The site in question on methylmalonyl-CoA mutase poses a problem of mixed chemistry. Along one helix, a leucine and a phenylalanine lie exposed among glutamates, lysines and an arginine, with more polar and charged residues nearby. A binder has to cover the greasy parts while giving the charged ones a partner or leaving them access to water.

The target sequence is: MMKVLVAKLGLDGHDRGALLLCKALREEGFDVIYTGLFATPEKVVDIAIKEKVDLIAMSLLDGSHMELFPKVAQLLKEKNLDIPLVGGGIIPEEDRVKLSELYRITGNFGPGTPLKKIVEHIKSRVLEKKFKNST

The starting design, a 69-residue minibinder, is: QNYSKKLKKLIKKAKKLAKKELKKEEEHDEDAFMDIAYRAAEKLKKYVDSEEDFKNIFMSAKKELKALQ

In silico complex, binder last:
């Protein structure tokens, strides 16, 4: 059973989207851990290590995604951890490209993206990671 | 690799489905290839005998889309 950490970073006080994503992932058979609101990058990484998660899905709507999402990636790199990172929130196209190319933070879904599409991306990302290591 | 005749046919079908799906997508980057290949493989999942066969179908379809660049 694959384990996903759903994280709300920054100062965004709305968690309805994150809770709906958690429910959708659980319905698809994932073991899901939710950070709660206002998680720091350090807390996200600490939980990911403690719980041995297979993927981190990060959400941020307050505009600080170019600061906080890369920080998570940097902390994982410092610990030699190759955990897939998926982003979401209000993310301009230019930033989405940078997040993917520079930090391999993928998805970066905007508000209103159907949950089915987000779940599909998480499934494909977890399996791609698993299958790359088994050639 | 010594793939079975059934697996070879499923790989060919997955590649065809993935290419058809790619024509519908406006975004053609590596993340899109991954998602499209996954969808193609999932459409064939009921015919797939093992996780290893699913892996081969998924990864072959993804490789095919990437090669079209």

The binder presents its second and third helices to the target, along with the loop leading into the second. All structures and binding effects here are computed, and none is a laboratory measurement. Each mutant is built on and compared with the best design so far, called the baseline.

## E51I and F54L

On the binder's third helix, E51 forms a salt bridge with the target's K130, and F54 rests against the target's F131. Consider E51I and F54L together. Do they raise, lower or preserve predicted binding?

They lower it. The mutant has no reliable placement on the target, so its contacts are unknown. Giving up a charge pair and an aromatic ring could both matter, but their effects cannot be separated.

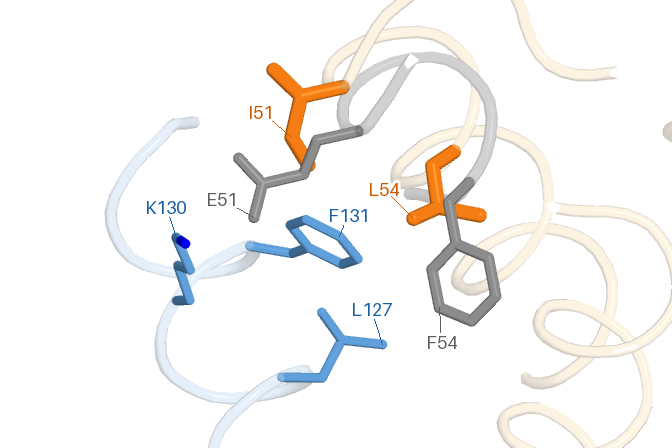
E51I and F54L near L127, K130 and F131, with old side chains in gray, new ones in orange and target residues in blue. Each close-up shows one of several predicted models, with close polar atoms joined by dashes; the text goes by what most predictions agree on, which may be fewer bonds.

## D31N

D31, on the binder's second helix, hydrogen bonds to the target's S100 and touches T106. What would you expect D31N to do to binding, if anything?

It is predicted to weaken it, and the bound position becomes uncertain. Asparagine removes the charge without adding reach, which may leave a short side chain with a poorer hold on this polar patch.

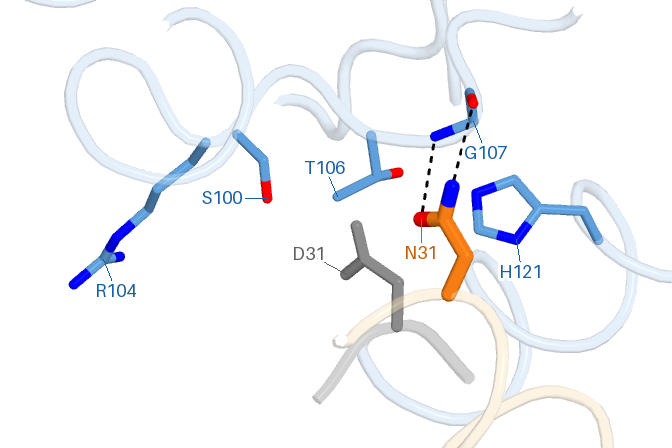
D31N beside the target's S100, R104, T106, G107 and H121.

## D31R

D31R replaces the same aspartate, again next to the target's S100 and T106, with a long, positive side chain. Does it strengthen the binder's hold?

No, predicted binding stays roughly where it was, and the baseline is unchanged. R31 forms a salt bridge with the target's E93 and lies against S100. Negative charge is evidently not essential here, perhaps because a longer side chain can find other partners.

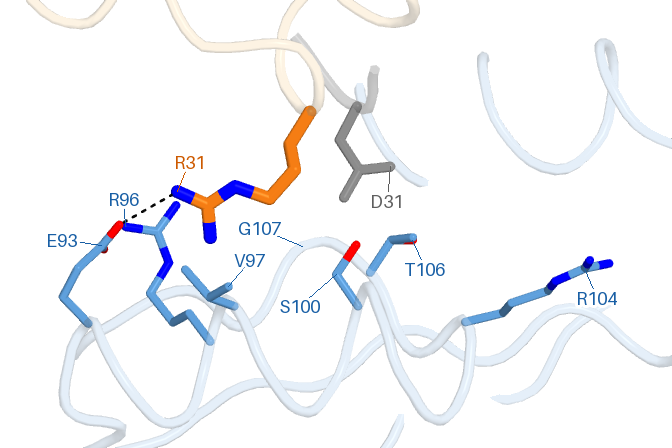
D31R among the target's E93, R96, S100 and T106.

## M34S

M34, on the binder's second helix, lies across the target's S124, R125 and E128. Could M34S boost affinity?

No, it likely reduces it, and the model cannot settle on a bound arrangement. Even charged residues like arginine and glutamate have hydrocarbon stems to pack against, and serine is probably too small and polar to cover them.

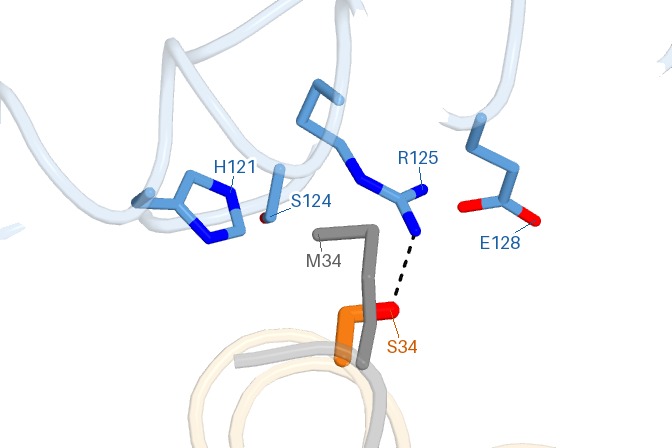
M34S facing the target's H121, S124, R125 and E128.

## D35N

The binder's neighboring D35 hydrogen bonds to the target's H121 and S124, and also leans on the histidine. Does D35N leave binding unchanged?

No, predicted binding goes down, with no dependable docking. Asparagine has nearly the same shape but swaps an accepting oxygen for a donating amide group. The two target side chains may prefer a charged carboxylate.

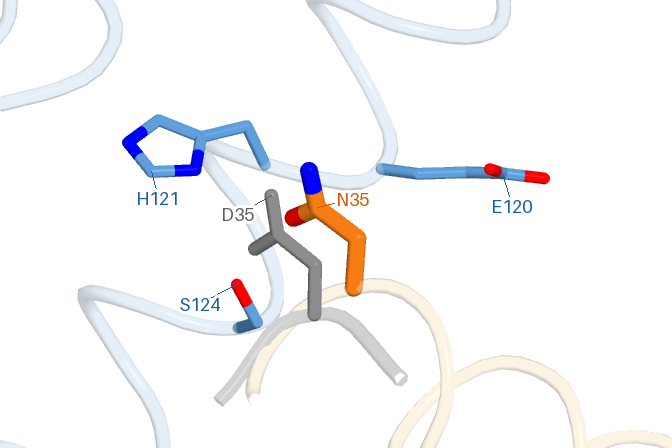
D35N near the target's E120, H121 and S124.

## D31E

D31E keeps the charge of the binder residue that contacts the target's S100 and T106, and lengthens it by one carbon. Does it reduce affinity?

No, predicted affinity increases, and this mutant becomes the baseline. E31 gives up S100 but still touches T106, reaches H121 and hydrogen bonds to the backbone of G107. Taken with the asparagine and arginine results, this suggests that reach matters, and that an acceptor at this length suits the target's loop.

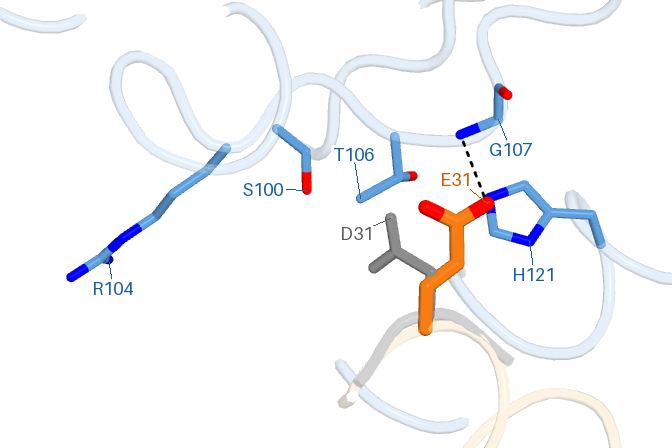
D31E with the target's S100, T106, G107 and H121.

## F58M

F58, on the binder's third helix, sits against the target's L127, E128 and F131. Consider F58M. Does it raise, lower or preserve binding?

It lowers predicted binding sharply, and no trustworthy complex emerges. Methionine is hydrophobic too, but in this baseline a flexible chain may be a poor substitute for a broad, rigid ring.

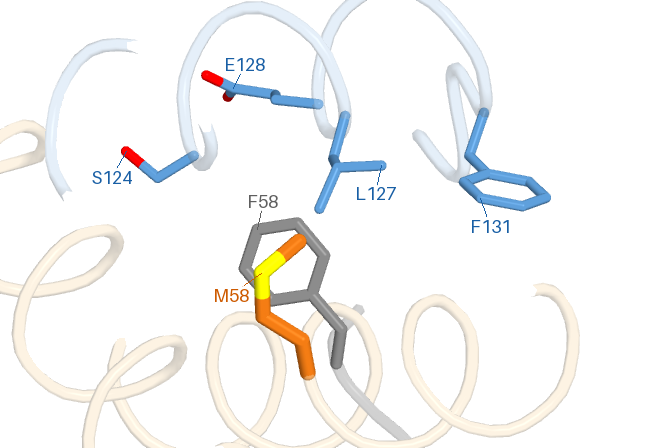
F58M opposite the target's S124, L127, E128 and F131.

## K55I

One turn earlier on that helix, the binder's K55 touches the target's F131 and hydrogen bonds to S134. What should K55I do to the strength of binding?

The prediction is that it strengthens it, so K55I joins D31E in the baseline. I55 nestles against L127, F131 and K130, and the binder's F54 now meets L127 as well. Better cover for this greasy patch seems to outweigh the lost bond to S134 and some contacts lost by the binder's M34 and D35.

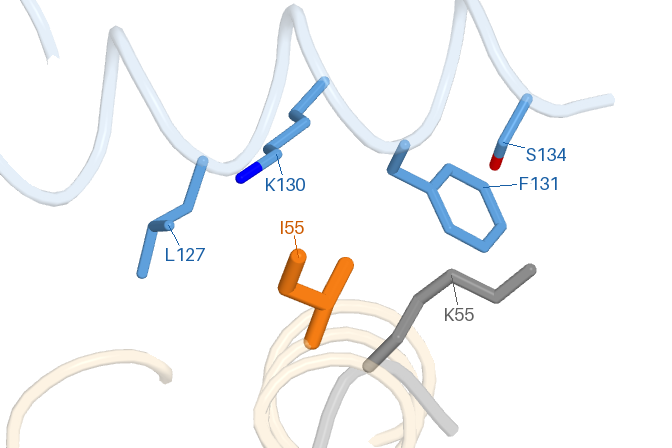
K55I beside the target's L127, K130, F131 and S134.

## K62N

Farther along the third helix, the binder's K62 forms a salt bridge with the target's E128. Does K62N strengthen the binder's hold?

No, computed binding gets weaker. N62 makes no lasting contact with the target, and the binder's F58 loses touch with E128, although M34 regains it. A short, neutral side chain presumably cannot replace lysine's reach and charge.

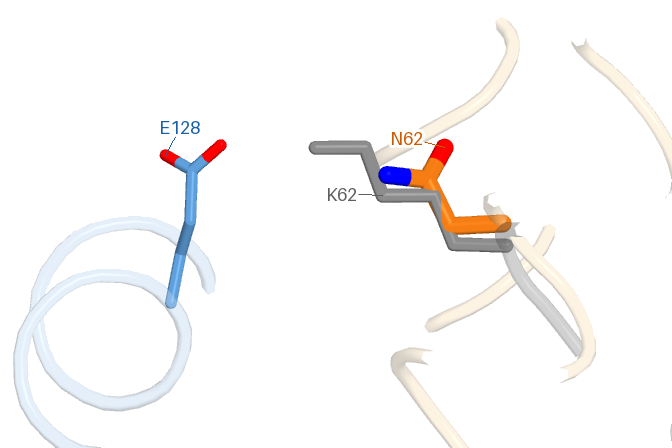
K62N across from the target's E128.

## I55A and F58L

In the baseline, the binder's I55 contacts the target's L127, K130 and F131, while F58 contacts S124, L127 and E128. Could I55A and F58L together boost affinity?

No, they are predicted to reduce it greatly, leaving the binder's position unresolved. Both edits shrink side chains around L127, which may leave the patch poorly covered. Neither can be blamed individually.

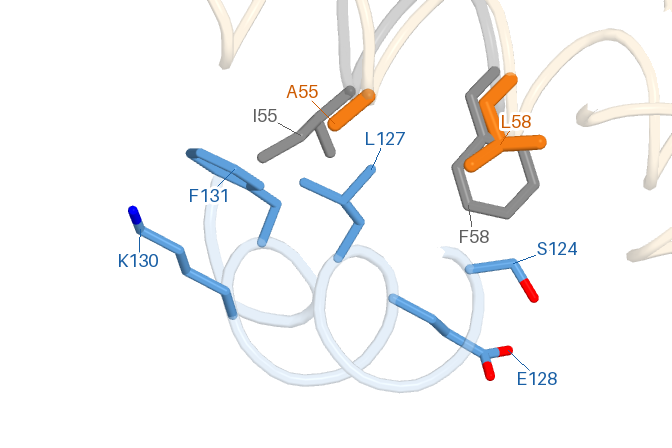
I55A and F58L near the target's S124, L127, E128, K130 and F131.

## Y38Q

Y38, on the binder's second helix, spreads over the target's E120, K123, S124 and L127. Does Y38Q leave binding unchanged?

No, predicted binding falls a long way, and the model offers no convincing placement. Glutamine can hydrogen bond, but it lacks the flat ring that probably lets tyrosine span this stretch of helix.

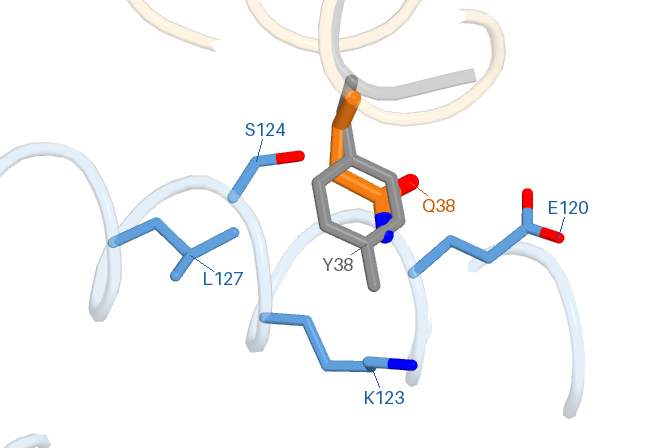
Y38Q facing the target's E120, K123, S124 and L127.

## F58M alongside I55

The baseline now carries I55, and its F58 touches the target's S124, L127 and E128. Does F58M reduce affinity in this setting?

Yes, predicted affinity decreases, though less steeply than before. M58 keeps only L127, while the binder's M34 shifts from R125 to E128. The neighboring isoleucine may cushion the loss of the ring.

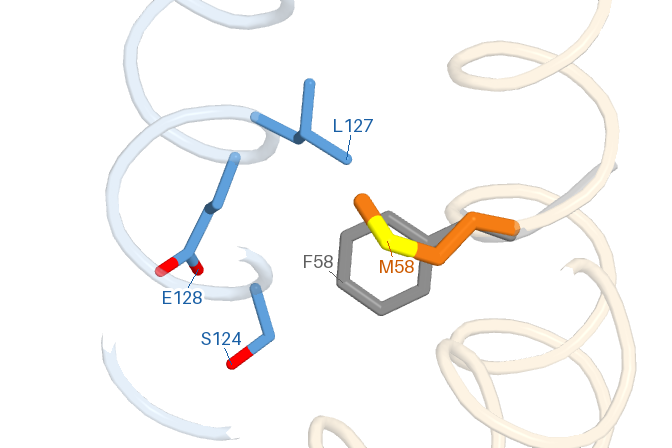
F58M beside the target's S124, L127 and E128.

## Y38H

Consider Y38H, which puts a smaller ring where the binder's tyrosine covers the target's E120, K123, S124 and L127. Does it raise, lower or preserve binding?

It roughly preserves predicted binding, and the baseline keeps Y38. H38 still lies against K123, S124 and L127, and it hydrogen bonds to S124 and the backbone of E120. Given how glutamine fared, a flat ring seems to be the useful feature.

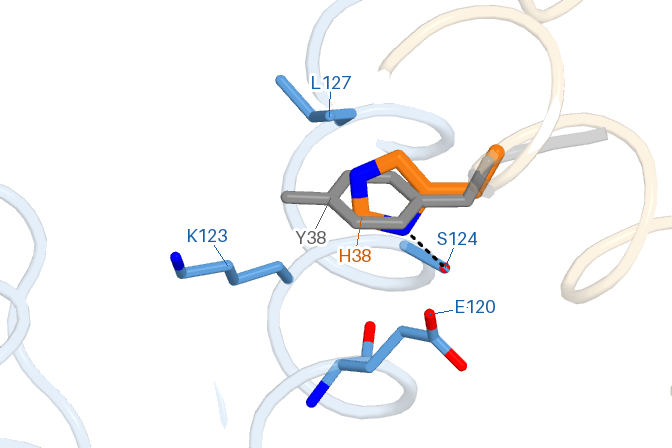
Y38H against the target's E120, K123, S124 and L127.

## M34L

The binder's M34 currently touches the target's S124 and R125. What would you expect from M34L?

It is predicted to strengthen binding, and it enters the baseline. L34 retains both contacts and adds E128, which the binder's F58 relinquishes. Leucine offers the hydrocarbon bulk that serine lacked and is less flexible than methionine, so it may settle more readily into this spot.

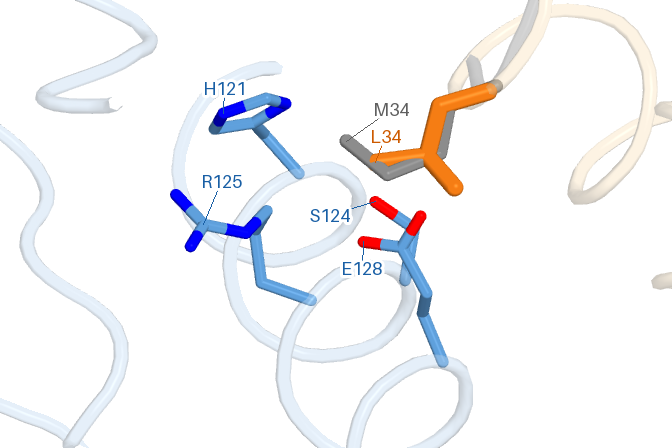
M34L among the target's H121, S124, R125 and E128.

## E27K and F58M

E27, in the binder's loop, sits close to the like-charged E93 of the target, and F58 now touches the target's S124 and L127. Do E27K and F58M together strengthen the binder's hold?

Yes, predicted binding improves, and both edits are carried forward. K27 forms a salt bridge with E93, though it is also near the positive R96. M58 contacts only L127, which the binder's E51 now reaches too.

Turning repulsion into attraction is a plausible explanation, since F58M alone fared worse in earlier baselines. However, E27K is never tried alone, and L34 may have made the ring less necessary, so the gain belongs to the pair.

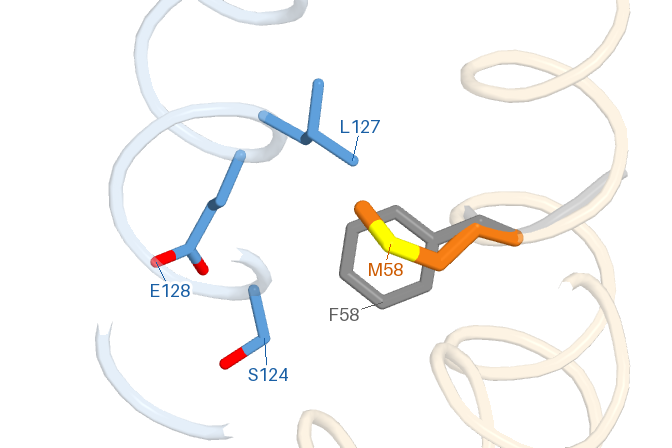
F58M, one of this mutant's edits, near the target's S124, L127 and E128.

## L34Y

The binder's L34 rests on the target's S124, R125 and E128. Could L34Y boost affinity?

No, the model predicts a large reduction. Y34 keeps those contacts, adds H121 and hydrogen bonds to R104 and E128. Elsewhere there are gains at the target's R96, but the binder's E31 loses H121, D35 loses its bond to S124, and R39 no longer lies against E120. The bulky ring may win its contacts by pushing its neighbors out of place.

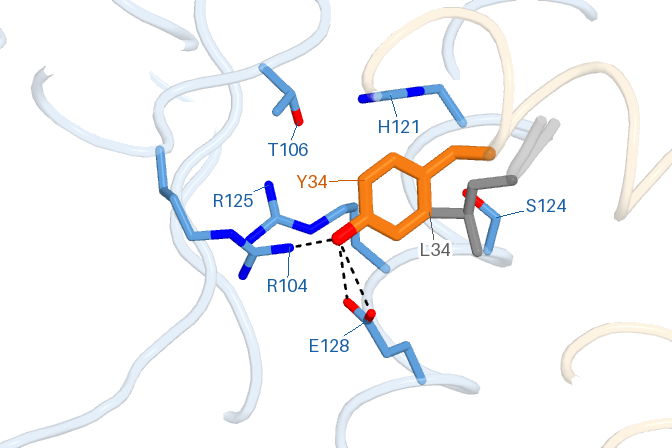
L34Y with the target's R104, H121, S124, R125 and E128.

## K63Q

K63, on the binder's third helix, has no persistent contact with the target. Does K63Q leave binding unchanged?

Yes, predicted binding is about the same, and the baseline keeps K63. Q63 also stays clear of the target. A few contacts shift elsewhere, including a lost salt bridge between the binder's E31 and the target's R96, with little net effect.

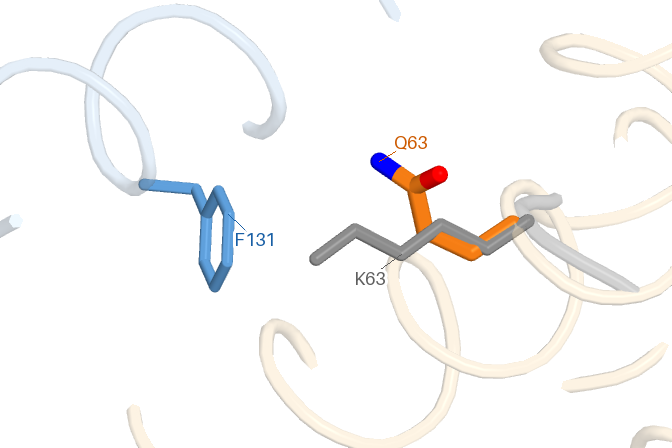
K63Q with the target's F131 nearby.

## A32V

A32, on the binder's second helix, likewise makes no regular contact with the target. Does A32V reduce affinity?

Yes, predicted affinity drops steeply. V32 does not engage the target either, and the only contact lost is the packing of the binder's E51 against the target's K130, which hardly explains the result. Branched valine suits helices less well than alanine and might disturb the binder's own fold.

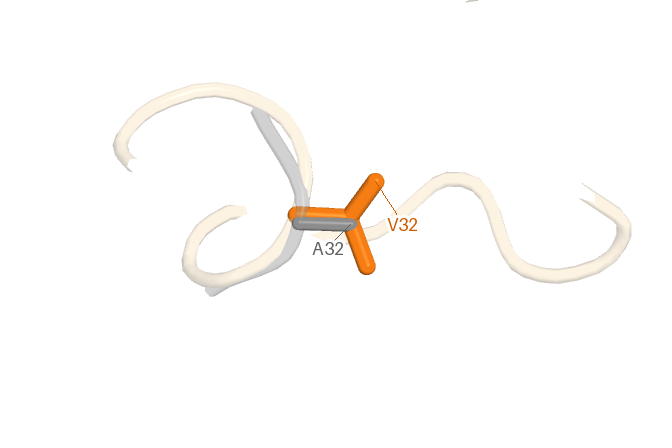
A32V, with no target residue close enough to draw.

## What the target wants

The best design carries E27K, D31E, M34L, K55I and F58M. It is predicted to bind far better than the start, with a confidently modelled interface.

Its sequence is: QNYSKKLKKLIKKAKKLAKKELKKEEKHDEEAFLDIAYRAAEKLKKYVDSEEDFINIMMSAKKELKALQ

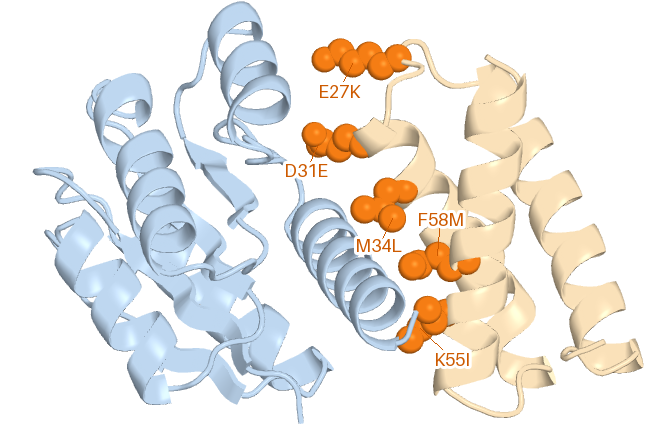
The final complex, with the target in pale blue, the binder in pale orange and the side chains that differ from the start as orange spheres.

The predictions favor hydrophobic cover along the target helix running from E120 to F131. On the binder, that means a medium-sized nonpolar residue at 34, ideally leucine, a flat ring such as tyrosine or histidine at 38, and isoleucine at 55 to meet the target's L127 and F131. F54 and residue 58 also cover L127. At 58, phenylalanine is favored when the swap is made alone, and methionine comes out ahead only together with K27 in a design already carrying L34.

Around this core, the predictions favor well-placed charges. The binder's E31 reaches the target's G107 backbone and R96, D35 hydrogen bonds to H121 and S124, and K62 pairs with E128. Salt bridges from the binder's K27, R39 and E51 to the target's E93, E120 and K130 complete the rim, though none is tested in isolation.

The models disfavor asparagine in place of the charges at 31, 35 and 62, serine or tyrosine at 34, glutamine at 38, and the paired edits that strip down 51 and 54 or 55 and 58. They also favor keeping alanine over valine at 32, even though that position does not touch the target.